# Designing a minibinder against a Psychrobacter DUF192 protein

How can one small protein satisfy exposed backbone groups, hydrophobic side chains and positive charges at once? This site on a DUF192 domain-containing protein from Psychrobacter presents them side by side, and any polar group that gives up water needs a new partner. All structures and binding outcomes here are computed, not measured.

Target sequence: MTKTVLGDLNLYKANSFLSRLKGLLFTKELKTNSCILIIPCGSVHTIGMRYAIHILFLSKNNTILAIKNNLKPNRFCLGPRATYKVVELSAESEEIPLDVIGKKFSEDQL

Starting binder, 85 residues: MKRRYLKYLKEFLEKLENGEIDEKILAAMAFSGDNPAFERVREALGEVYGDEFVAEVEDLEGFKELLRSAIERAEEMIEEEEEEN

In silico complex, binder last:
């Protein structure tokens, strides 16, 4: 559906309200071909989650600023200062290669 | 190092220590993406440790420790700058 530097992914867009409800919706894990995009967002938490996630921290222009693979449940993770968007994937996906840092996550407007 | 960033870190840490910001409130602030006080802390951490800095913490106490370390480093940076001038 969405073309990304990681391949084609089913991208589910979440605002801050849906992200606040995350603890109430933790009964389902994302499929390995799917991701959640959160805007605006500079940090993540996994409080109450039952699975680990991979995280991309993106600038406003979709530049990949940093990557956190395998963030365990019940953690906080603060992204780089310029982070404006966060992408979360299930840790059942392959780890995100670090050499994509500095590239655009997608050429599409997100 | 500008003193305003040190102030942001200290003020936020004080609220964590006196219970004004508990773990639930901290999670909500971090999650909103636009909380001014939390964003100032993120700016200050970037000034202390660099624009690419990423931090993982397990709980409220871990976040306090992160801020204490950043405050110590910021104070060192200010002292180093004053000695060079």

At the start, the binder's short strand pairs through A55 and V57 with the backbone of target L78 and F76. Its second helix lies against target H45 and F76, while R42 on its third helix hydrogen-bonds to target loops. Acidic binder residues meet target K68, R75 and R81.

Each variant is made from the best design so far, called the parent, and compared with it. Residues belong to the binder unless marked as the target's.

## D51->N

What happens when a loop aspartate loses its charge? D51->N is predicted to be neutral, and the parent stays. The salt bridge to target R81 gives way to hydrogen bonds with the same residue, including backbone pairing, which may compensate.

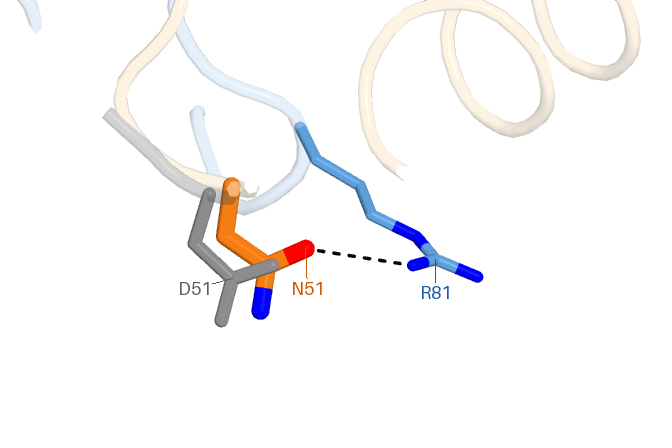
D51->N beside target R81, with the old side chain gray, the new one orange and the target blue. In every panel, a dashed line is a polar contact in that particular model; the text follows the consensus of the predictions, so the two can differ.

## A27->M/A44->G/F63->M

How do two methionines and a glycine fare? Predicted affinity rises sharply, and this variant becomes the parent. In the second helix, A27 lay against target H45 and F76, whereas M27 reaches target I47. In the fourth helix, position 63 moves from target L78 to F76. Position 44 has no lasting contact either way.

Flexible methionines may fit this hydrophobic surface better, and G33 also gains a backbone hydrogen bond to target G42, but no replacement can be credited alone.

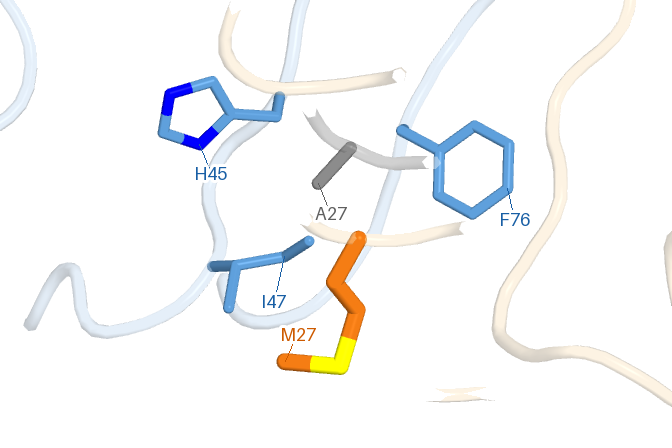
A27->M with target H45, I47 and F76.

## G33->S/D34->I/R42->L

What follows from changing a loop along with the third helix's arginine? The combination is predicted to weaken binding greatly and is dropped. L42 rests against target L78 and R81 but cannot reproduce arginine's hydrogen bonds to the backbone of target G42, P80 and R81. S33 trades glycine's backbone pairing with target G42 and S43 for contacts with target P40 and C41, while I34 only grazes target P40. The lost backbone bonds are a plausible cause.

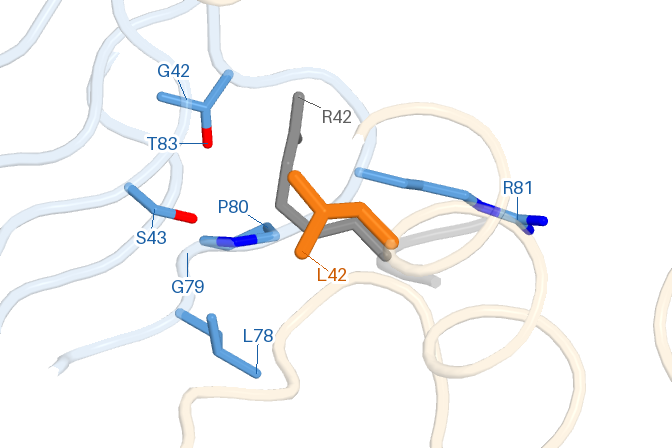
R42->L among target G42, L78, P80 and R81.

## F31->Y/E43->Q/E56->F

What does exchanging two glutamates and adding a hydroxyl do? Predicted affinity falls, so the parent is retained. Y31 and Q43 gain hydrogen bonds to the backbone of target R20 and R81, respectively. F56 still touches target K68 but cannot form glutamate's salt bridges with target K68 and R75, a loss that may outweigh those gains.

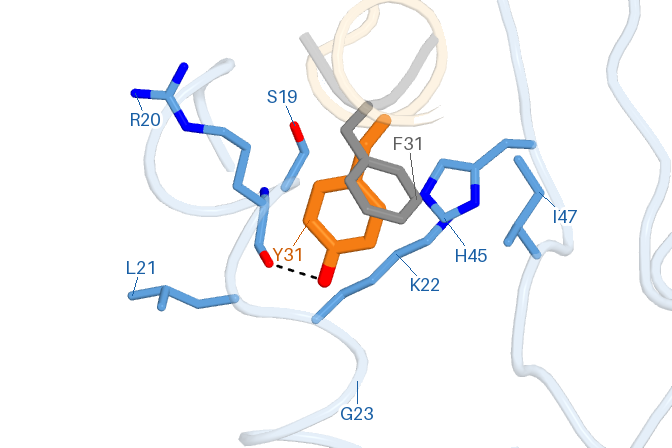
F31->Y near target R20, H45 and I47.

## S32->I

How does the second helix respond to a branched hydrophobic residue here? S32->I is predicted to be strongly deleterious and is discarded. Either side chain only brushes target R20, yet the binder shifts: L26 and A30 leave target F76, and F31 leaves target I47. The cost seems to come from this repositioning, despite new packing by L45 and D51.

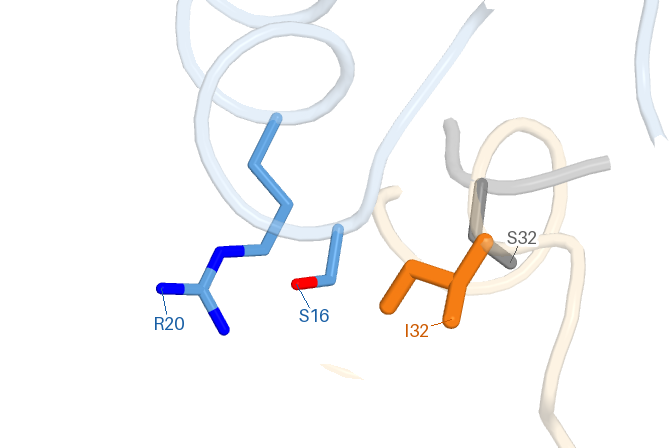
S32->I near target S16 and R20, with the old binder superimposed on the new pose.

## A30->V

Does a little more bulk at position 30 matter? A30->V is predicted to strengthen binding and is carried forward. Alanine touched only target F76, whereas valine also meets target S43, V44 and H45. It probably fills the space beneath the second helix more completely, although neighbouring F31 loses its packing on target H45 and I47.

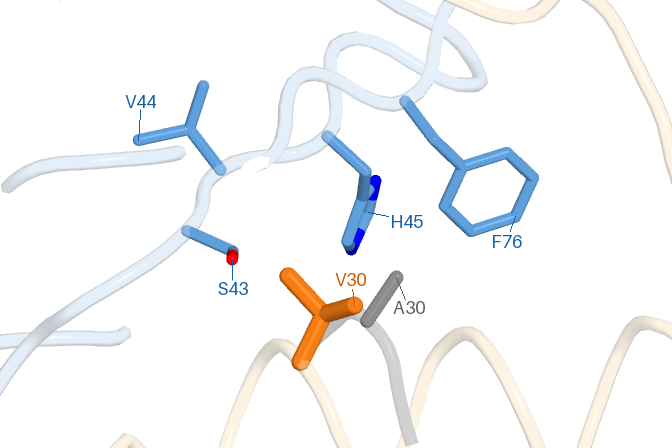
A30->V with target S43, V44, H45 and F76.

## F31->Q/E52->N/L60->V

What comes of introducing two amides and a valine? Predicted affinity rises, giving a new parent. F31 lay against target F17 and R20; Q31 instead hydrogen-bonds to target H45 and, through its backbone, to target S16. Position 52 remains marginal and position 60 makes no stable contact. A better polar match at 31 is a reasonable inference, though that replacement is not isolated.

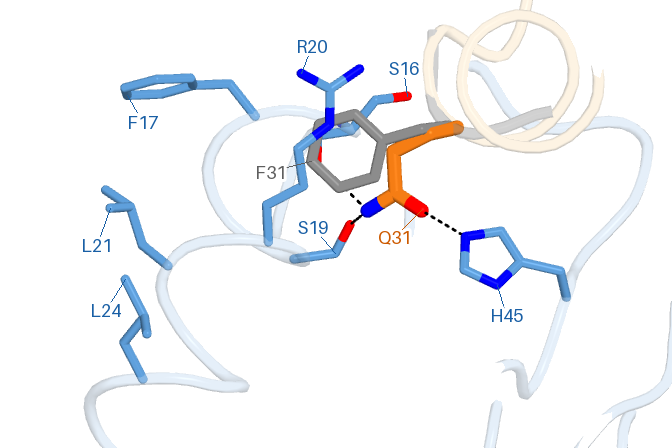
F31->Q with target S16, F17, R20 and H45.

## D22->N

Does the charge on this loop residue count? Predicted affinity is essentially unchanged, and D22 stays. Neither aspartate nor asparagine holds a contact with the target, which fits the lack of effect.

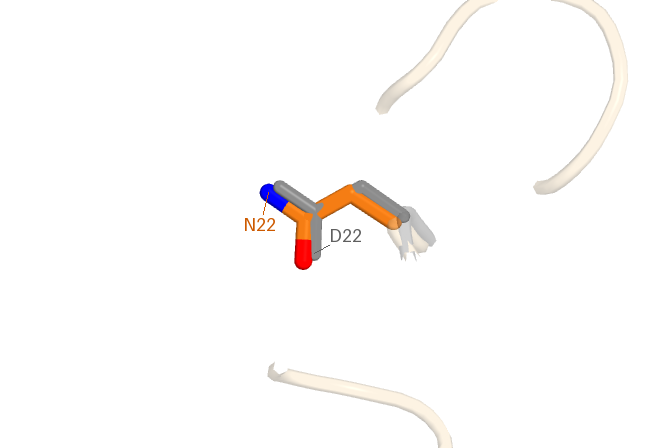
D22->N, with no target residue near enough to draw.

## Q31->F/G46->A/V54->S

What if phenylalanine returns alongside an alanine and a serine? Predicted affinity falls steeply, and the variant is set aside. F31 leans on target S19 and R20 in place of glutamine's hydrogen bonds to target S16 and H45. A46 meets target R81, and S54 puts a polar group where valine covered target P80. Packing by E23 on target F76 and M63 on target L78 also disappears, so the cost may be shared.

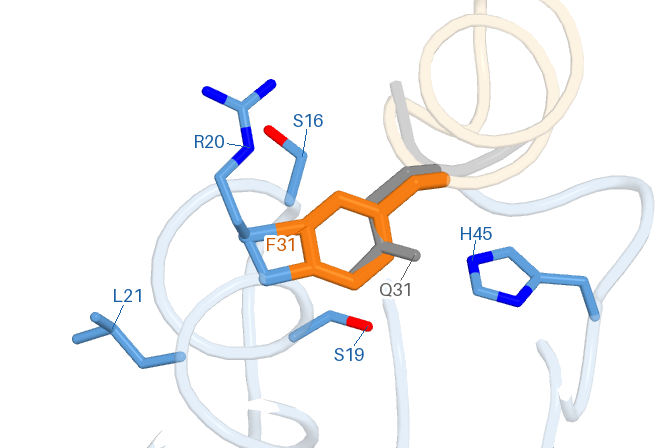
Q31->F with target S16, S19, R20 and H45.

## G46->Q/F53->L/V57->T

How do changes spanning helix, loop and strand combine? They are predicted to be highly deleterious, and none is kept. T57 preserves backbone pairing with target F76 but loses valine's packing against it. Threonine resembles valine in shape, but its hydroxyl may suit an aromatic neighbour less well. Q46 gains a hydrogen bond to the backbone of target G79, position 53 stays peripheral, and R42 loses its bond to target G42.

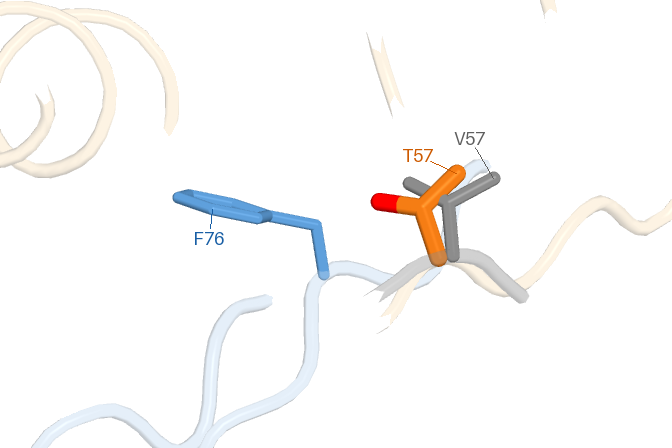
V57->T beside target F76.

## E56->R

What does reversing a charge on the strand do? E56->R is predicted to weaken binding severely, so glutamate stays. E56 forms salt bridges with target K68 and R75 and lies against target L71. With arginine, the binder cannot be placed reliably, leaving no new contacts to interpret. Repulsion between positive charges is the likely explanation.

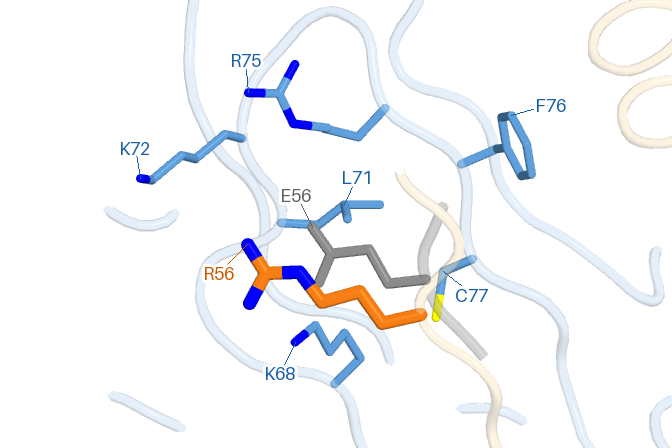
E56->R with target K68, L71 and R75.

## K2->R

Does it matter which basic residue sits near the start of the first helix? K2->R is predicted to be neutral and is not adopted here. The charge is conserved, and neither side chain engages the target consistently.

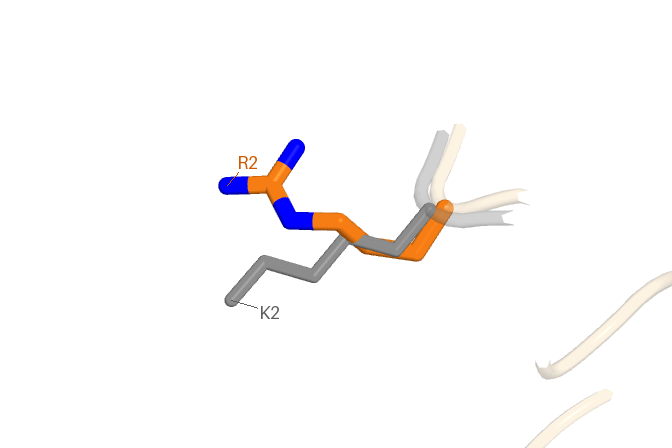
K2->R, with no target residue within drawing distance.

## K2->R/F38->I/G62->E

And if that arginine comes with replacements in the third and fourth helices? The set is predicted to be beneficial, and all three enter the parent. I38 only skims target L78, where phenylalanine packed, and positions 2 and 62 lack stable contacts. Elsewhere, V30, G33 and R42 gain hydrogen bonds to target S43, G42 and R81, respectively.

Since K2->R alone is neutral, the other replacements may help the binder settle into place. Their own contacts do not explain the gain.

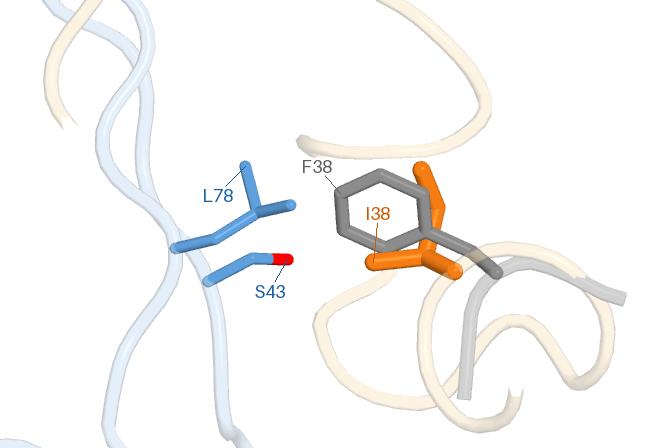
F38->I with target S43 and L78.

## E43->T

What does threonine do at this third-helix position? Predicted affinity holds level, and the parent is unchanged. Both residues make only glancing contact with target R81. Neighbouring R42 loses hydrogen bonds to target G42, G79 and R81, suggesting that part of its network can loosen at little cost.

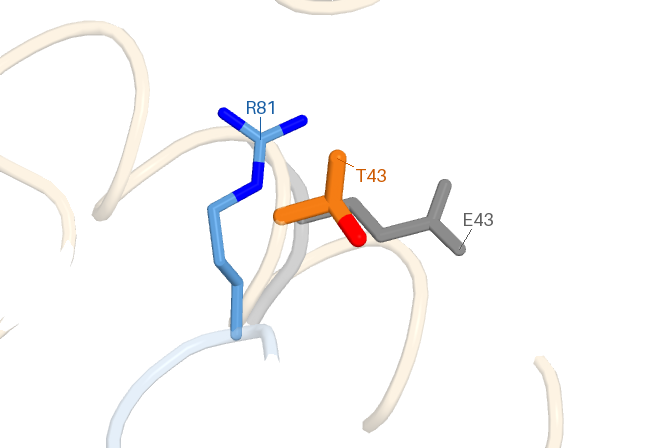
E43->T beside target R81.

## Y5->F/Q31->S/A55->L

How do smaller residues at 5 and 31 combine with a larger one at 55? The variant is predicted to be neutral and is not taken up. In this parent Q31 hydrogen-bonds to target R20; serine loses that bond but stays in contact. F5 gives up a faint contact with target R81. L55 retains alanine's packing and backbone pairing with target L78, which may explain why its size is tolerated.

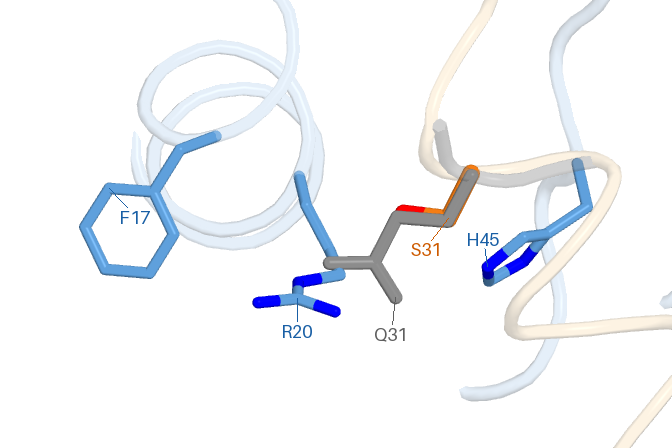
Q31->S with target F17, R20 and H45.

## Y5->E

Does an acid on the first helix make a difference? Predicted affinity scarcely moves, so Y5 remains. Tyrosine only grazes target R81, and glutamate finds no lasting partner. E43 gains a salt bridge to target R81, perhaps redundant because E47 and D51 already pair with it.

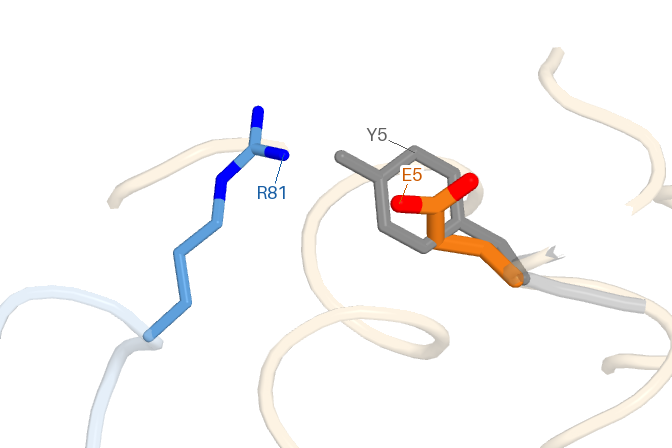
Y5->E with target R81.

## E23->V/Q31->Y/L45->M

What results from these replacements across the second and third helices? They are predicted to weaken binding and are left behind. Y31 exchanges glutamine's hydrogen bond to target R20 for one to the backbone of target H45, and also contacts target S19 and V44. V23 still touches target F76, while M45 has no persistent contact. S32 loses its bond to target S16, and G33 and R42 lose theirs to target G42, so the ring may be displacing its neighbours.

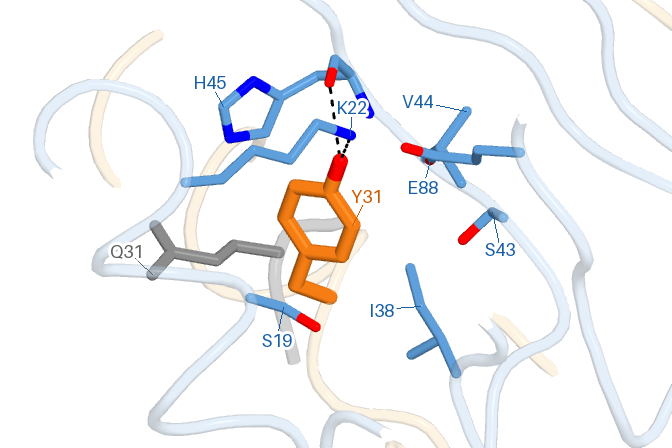
Q31->Y with target S19, V44 and H45.

## R42->H/G46->E/E58->H

How does the interface take two histidines and a glutamate? Predicted affinity falls sharply, and the parent stands. No dependable arrangement of the complex emerges. In the parent, R42 bonds to the backbone of target G42, G79, P80, R81 and T83, G46 lies just within reach of target R81, and E58 forms a salt bridge with target R75. Histidine, shorter than arginine and mostly uncharged, probably replaces neither charged residue well, but the effects cannot be separated.

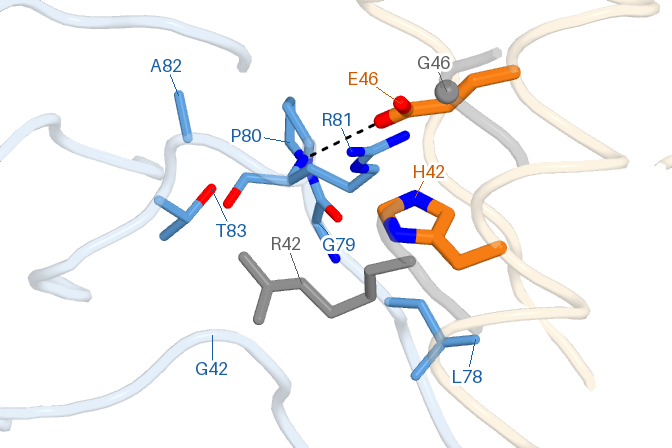
R42->H and G46->E with target G42, G79, P80, R81 and T83.

## L26->T/E43->L/E56->S

What is the effect of two small hydroxyl residues and a leucine? Together they are predicted to be strongly deleterious and are rejected. S56 loses the salt bridges to target K68 and R75. T26 still meets target F76, and L43 rests on target R81, while M27 leaves target H45 and R42 sheds some hydrogen bonds. Losing the acid at 56 is a likely contributor, consistent with the other replacements there.

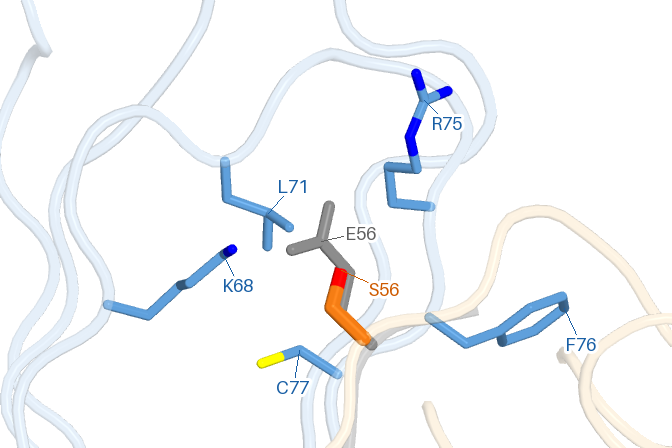
E56->S with target K68, L71, R75, F76 and C77.

## The resulting design and what this target wants

The best design carries K2->R/A27->M/A30->V/F31->Q/F38->I/A44->G/E52->N/L60->V/G62->E/F63->M. Its predicted affinity is far above that of the starting binder, and its interface is modelled with confidence.

Final sequence: MRRRYLKYLKEFLEKLENGEIDEKILMAMVQSGDNPAIERVREGLGEVYGDNFVAEVEDVEEMKELLRSAIERAEEMIEEEEEEN

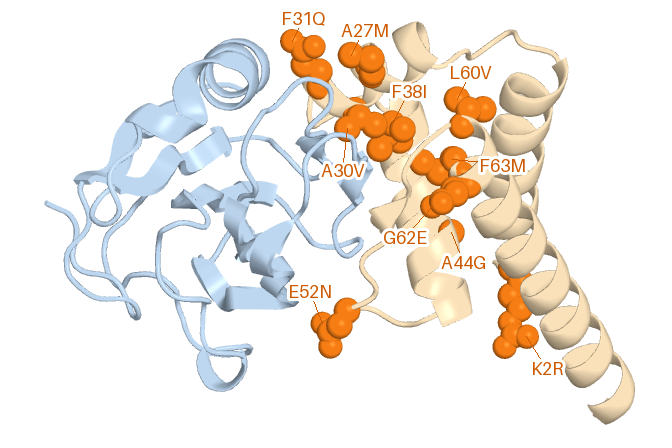
The whole final complex, with the target pale blue, the binder pale orange and side chains that differ from the start as orange spheres.

The predictions favor a short binder strand that pairs with the backbone of target F76 and L78 and presents acids to target K68 and R75. The evidence is clearest for E56, since every variant that replaces it loses predicted affinity. Support for an acid at 58 and nonpolar residues at 54 and 57 comes only from combined replacements. Position 55 appears to accept alanine or leucine, and position 51 can do without its charge.

Along the second helix, the predictions favor hydrophobic L26, M27 and V30 over the patch around target H45 and F76, with valine at 30 beneficial on its own. Beyond them, the preference appears to turn small or polar: glutamine or serine at 31, serine at 32 and glycine at 33. On the third helix, arginine at 42 supplies the reach and hydrogen-bond donors that the target's loop backbone can use.

The models argue most directly against a positive charge at 56 and isoleucine at 32. With less certainty, they also disfavor replacing R42 or putting an aromatic ring at 31, even where the new side chain makes contacts of its own.